User: The target is a DUF721 domain-containing protein from the Bacteroidota/Chlorobiota group.

Target sequence: MPADGPRPLGEVLKEVIDELGVQEEVDEARVVETWASLAGEKINSVTESAWMKGSTLYVKITSAAWRQELHMNRRKWRDRLNGALEAELVDEIVFR

Starting nanobody, numbered sequentially like the target: QVQLQESGGGLVQAGGSLRLSCAASGITGSIYRMAWYRQTPGKQRERIAIINSAGSTSYVDSVKGRFTISRDDAKNTMYLQMNSLIPEDTAVYYCNLLAKVRGPIYLFWGRGTQVTVSS

Expert: Nothing here is measured in a lab; the structures and the effect of each swap are computed predictions.

User: The first step is Ser30→Lys, in the binder's CDR1. Any binding penalty?

Expert: None; the prediction is a bonus. Ser30 has no steady target contact, while lysine just reaches the target's Glu19. A long, positive side chain plausibly suits that acidic spot. This becomes the current lead.

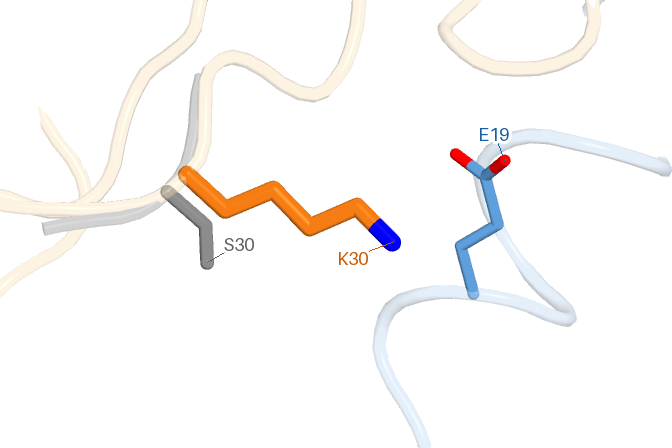
Ser30→Lys beside Glu19, with the old side chain gray, the new one orange and target residues blue. In every panel, a dashed line is a polar contact in that particular model; a bond that most other predictions lack is treated as absent in the text.

User: Does Ser58→Met, in CDR2, improve or worsen binding?

Expert: It is predicted to worsen it. Serine hydrogen-bonds to the target backbone at Arg7 and Leu9 and rests against Leu9. Methionine lacks the hydroxyl for those bonds and finds no lasting contact. Ser58 stays.

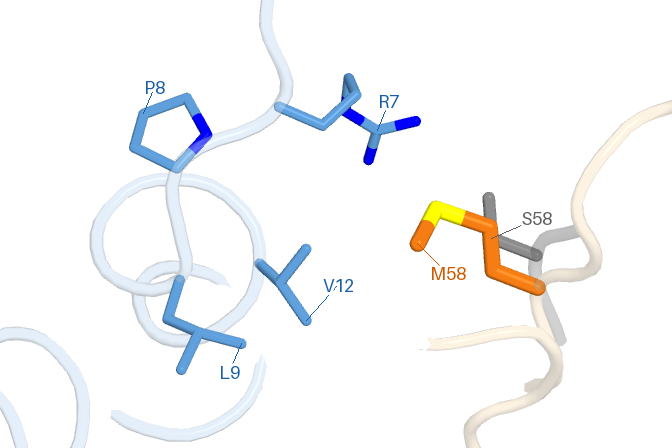
Ser58→Met with target Arg7, Pro8, Leu9 and Val12.

User: How does Asn52→Phe in CDR2, together with Tyr106→His in CDR3, rank against the current lead?

Expert: Above it in predicted binding. Phenylalanine gives up asparagine's hydrogen bonds to the target's Glu15 and Val12 backbone, with no steady replacement. Histidine lies against the target's Trp51, as tyrosine does. Elsewhere, binder Gln44 gains packing and a backbone hydrogen bond with target Glu41. Neither swap can be credited alone, and both carry forward.

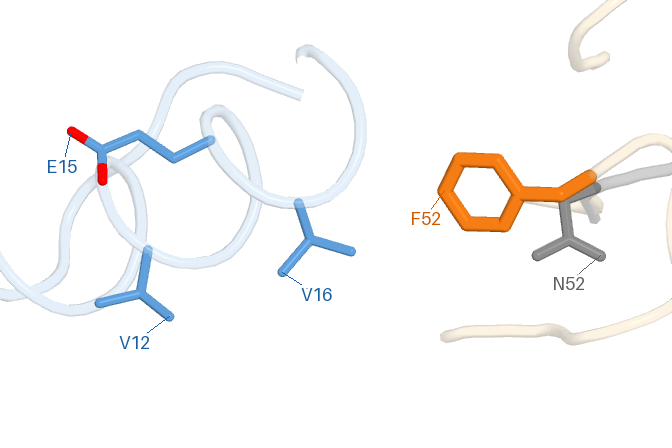
Asn52→Phe with target Val12, Glu15 and Val16.

User: Would Tyr32→Phe in CDR1 plus Lys100→Tyr in CDR3 leave binding unaffected?

Expert: No, predicted binding drops sharply. Position 32 loses its faint touch on the target's Glu25. Tyr100 packs and hydrogen-bonds with that glutamate, but lysine's salt bridge is gone. Losing the charge pair may matter, though the two swaps cannot be separated. Both are dropped.

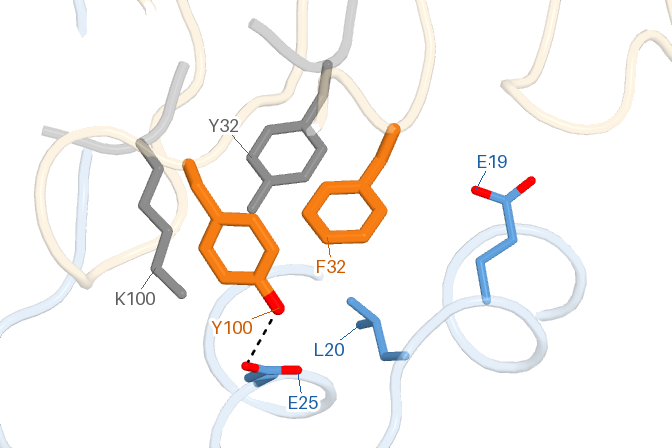
Tyr32→Phe and Lys100→Tyr with target Glu19, Leu20 and Glu25.

User: What affinity change is expected for Leu107→Tyr, in CDR3?

Expert: A large predicted decrease. Leucine sits against Val32, Glu33 and Ala36 on a target helix, while its backbone pairs with Ala50 on a target strand. With tyrosine, no reliable bound arrangement emerges, perhaps because the ring fits that space poorly. Leu107 stays.

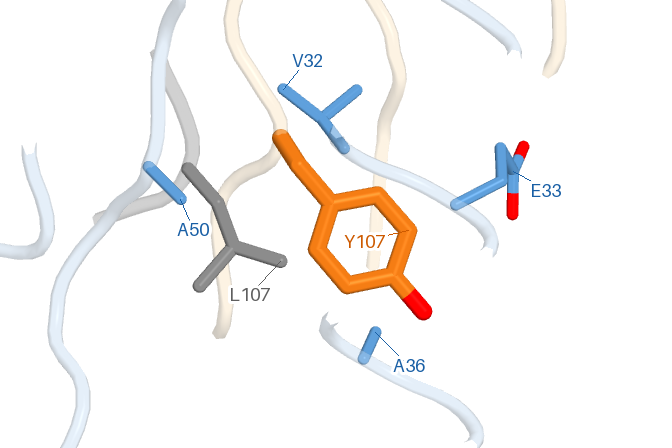
Leu107→Tyr with target Val32, Glu33, Ala36 and Ala50.

User: Is there a binding penalty from Ser58→Asp?

Expert: None is predicted, and no bonus either. In the current lead, Ser58 no longer holds a steady contact, so there may be little to lose. Aspartate leans on the target's Arg7 without forming a salt bridge. The swap is not kept.

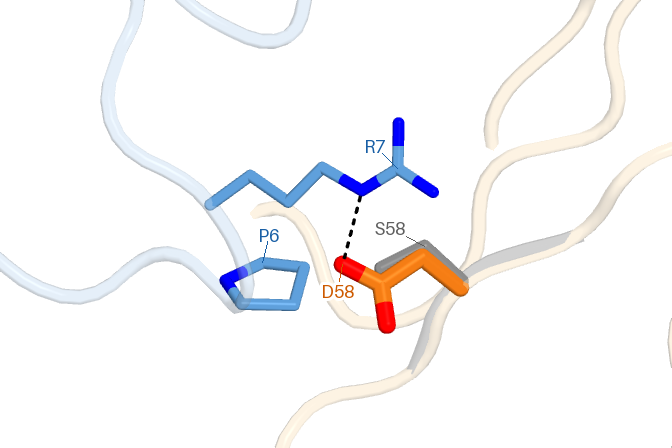
Ser58→Asp near target Pro6 and Arg7, with the old binder laid onto the new pose.

User: Does Leu98→Phe, in CDR3, help or hurt?

Expert: It hurts predicted binding badly. Leucine only grazes the target's Ala29, Val32 and Glu33, yet the phenylalanine variant cannot be placed with confidence. Such light contacts hardly explain the loss; the ring may crowd the interface or disturb the loop. Leucine remains.

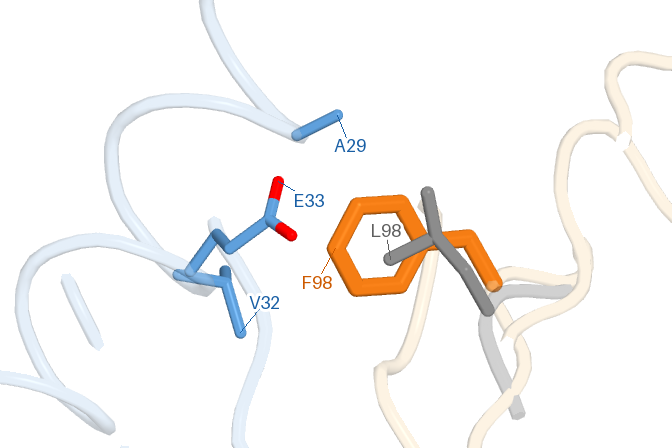
Leu98→Phe with target Ala29, Val32 and Glu33.

User: Where does Ile105→Glu, also in CDR3, rank against the current lead?

Expert: Far below it in the prediction. Isoleucine packs against the target's Glu25, and its backbone hydrogen-bonds to Glu28. The variant has no dependable pose. Glutamate removes a hydrophobic side chain and may also be repelled by those acids, so Ile105 stays.

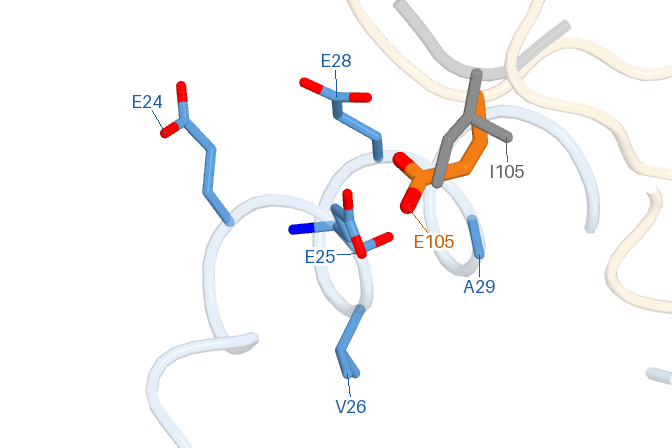
Ile105→Glu among target Glu24, Glu25, Val26, Glu28 and Ala29, with the variant laid onto the earlier design's pose.

User: Is it true that Leu107→His leaves binding unaffected?

Expert: No, modelled binding falls steeply, and the binder's placement becomes uncertain. A flat, polar ring is probably a poor substitute for leucine's branched hydrocarbon against the target's Val32 and Ala36. The current lead is unchanged.

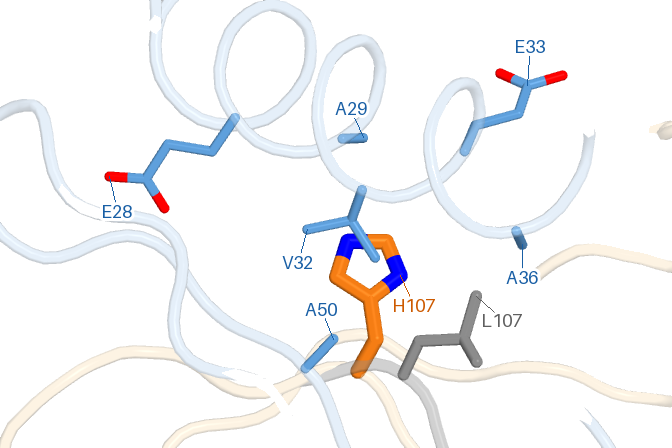
Leu107→His with target Val32, Glu33, Ala36 and Ala50.

User: What is the expected affinity change for Leu107→Ala?

Expert: A large computed decrease, again without a trustworthy pose. Alanine is nonpolar but probably too short to reproduce leucine's packing on the target helix. Excess bulk therefore cannot explain every loss here. Leucine is retained.

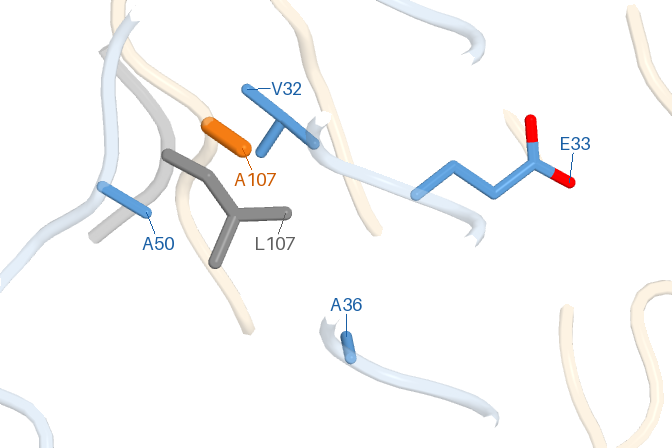
Leu107→Ala with target Val32, Glu33, Ala36 and Ala50.

User: Any binding penalty from Ile105→Arg?

Expert: Yes, a heavy predicted one. Arginine might seem to complement the target's Glu25 and Glu28, but no convincing complex results. Since both charges fare badly, the position probably needs isoleucine's compact, hydrophobic shape, which can pack against the carbon portion of a glutamate. Ile105 stays.

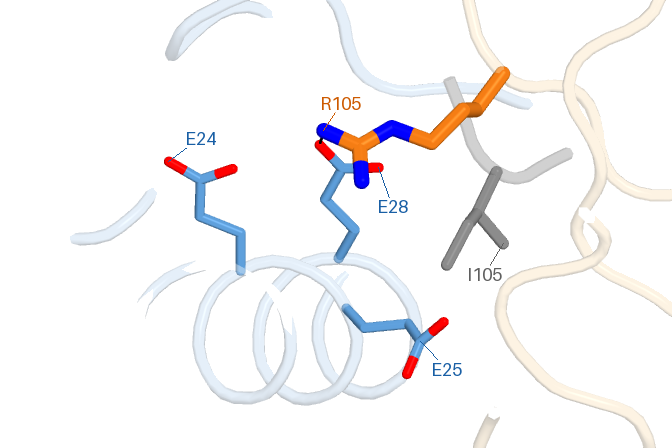
Ile105→Arg with target Glu24, Glu25 and Glu28.

User: Does Pro104→Ser, in CDR3, improve or worsen binding?

Expert: The prediction improves. Proline rests on the target's Trp51, whereas serine hydrogen-bonds to the backbone of neighboring Met52. Binder Tyr32 also gains packing on target Glu19, and binder Ile105 on target Ala29. The new bond and a less constrained loop may help the binder settle. This is now the current lead.

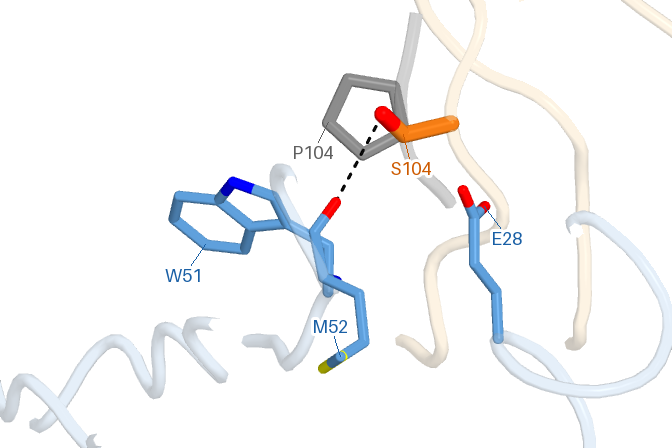
Pro104→Ser with target Glu28, Trp51 and Met52.

User: How does Leu107→Phe rank against it?

Expert: Far below in predicted binding. Phenylalanine keeps leucine's contacts with the target's Val32, Glu33, Ala36 and Ala50. However, binder Arg33, Arg47 and Ile50 lose their packing on target Val16, Pro6 and Val12, respectively, although binder Ser53 gains a backbone hydrogen bond to Glu19. The ring may shift the whole binder, so the swap is discarded.

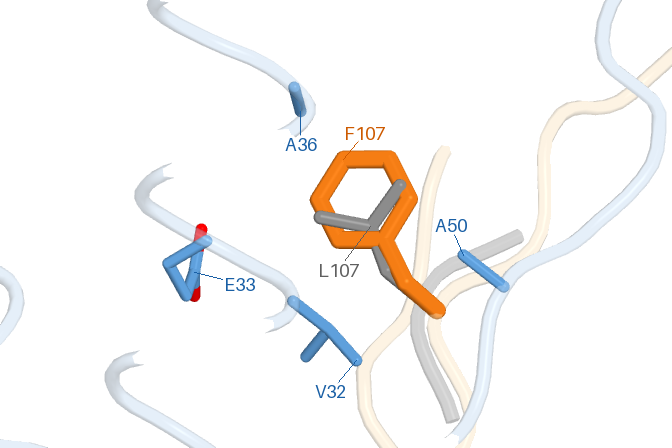
Leu107→Phe with target Val32, Glu33, Ala36 and Ala50.

User: Would Leu98→Asp leave binding as it is?

Expert: No, it is predicted to drop greatly. Leucine now packs against the target's Val16 and Glu33, and the aspartate variant has no well-defined pose. A negative charge between a hydrophobic residue and another acid is likely unfavorable. With phenylalanine also faring badly, both size and polarity seem to matter. Leu98 stays.

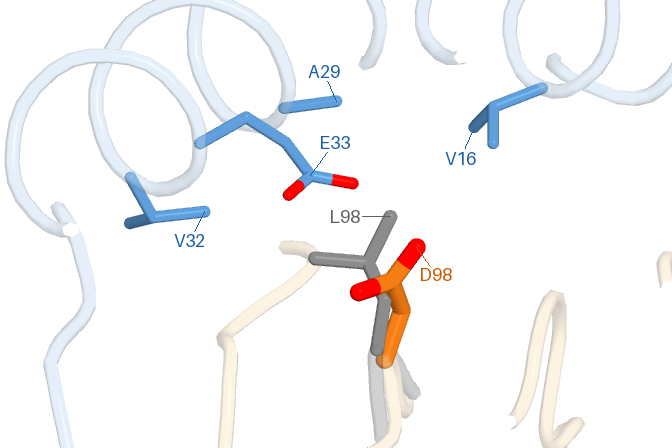
Leu98→Asp near target Val16, Ala29, Val32 and Glu33, with the variant laid onto the earlier design's pose.

User: What affinity change is expected for Phe52→Trp?

Expert: A predicted decrease. In the current lead, Phe52 lies against Val12, Glu15 and Val16 on a target helix. Tryptophan trades Val12 for Glu19, and binder Arg33, Arg47 and Ile50 lose the same packing as with Phe107. The larger ring may hold this face away from the target. It is not adopted.

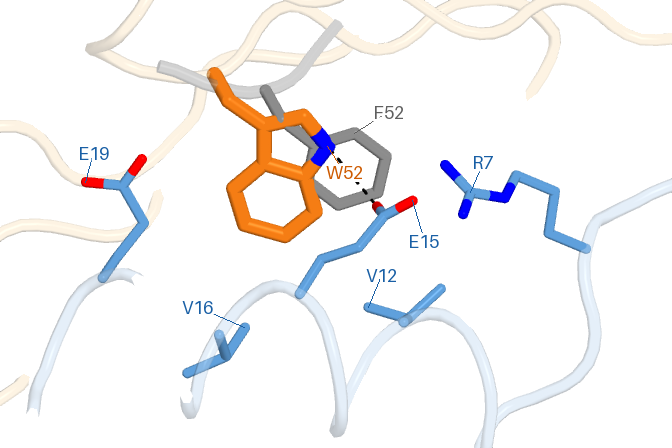
Phe52→Trp with target Arg7, Val12, Glu15, Val16 and Glu19.

User: Any binding penalty from Phe52→Thr?

Expert: None; predicted binding benefits. Threonine gives up the ring's contacts with the target's Val12 and Val16, but both packs and hydrogen-bonds with Glu15. Binder Ser56 and Thr57 gain hydrogen bonds to target Arg7, and Ser58 to the Leu9 backbone, while some packing on target Gly5 and Pro6 is lost. The smaller residue probably lets CDR2 sit closer. Thr52 is kept.

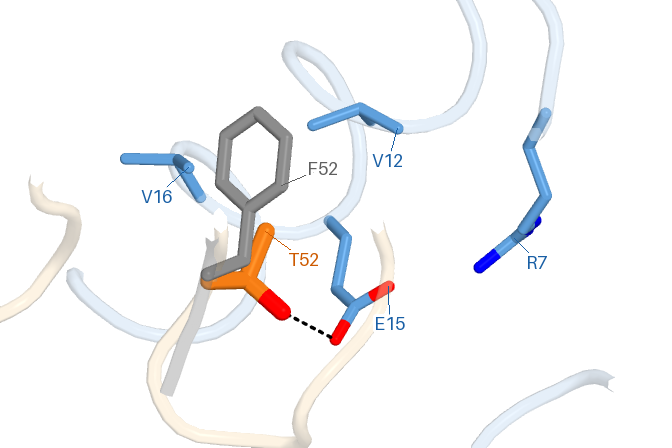
Phe52→Thr with target Arg7, Val12, Glu15 and Val16.

User: Which design is best overall?

Expert: The one carrying Ser30→Lys, Asn52→Thr, Pro104→Ser and Tyr106→His. Its predicted binding is far better than the starting design's, and its modelled interface is confident.

Final sequence: QVQLQESGGGLVQAGGSLRLSCAASGITGKIYRMAWYRQTPGKQRERIAIITSAGSTSYVDSVKGRFTISRDDAKNTMYLQMNSLIPEDTAVYYCNLLAKVRGSIHLFWGRGTQVTVSS

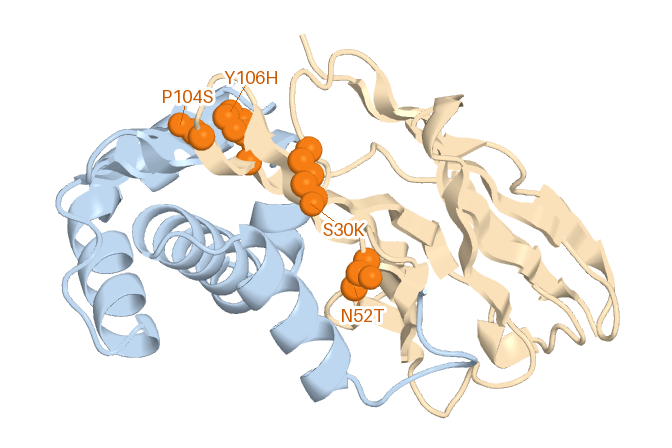
The final complex, with the target pale blue, the binder pale orange and side chains that differ from the start as orange spheres.

User: What does this target want from a binder?

Expert: The predictions favor aliphatic side chains of the right shape in CDR3: Leu107 against target Val32 and Glu33, Ile105 against Leu20, Glu25, Glu28 and Ala29, and Leu98 near Val16 and Glu33. Binder residues 107 and 109 also pair backbones with the target strand at Ala50 and Glu48. His106 lies on target Trp51, though its own contribution is never isolated.

Around that core, positive binder residues meet target acids: Lys30 with Glu19, Lys100 with Glu25, Arg33 and Arg47 with Glu33, and Arg45 with Glu41. Only Lys30 is tested on its own. Small hydroxyl side chains are favored at 52, facing target Glu15, and at 104, facing the Met52 backbone. Serine suits 58, where aspartate does about as well.

The predictions argue against rings or alanine at 107, either charge at 105, phenylalanine or aspartate at 98, tryptophan at 52, methionine at 58, and Phe32 combined with Tyr100.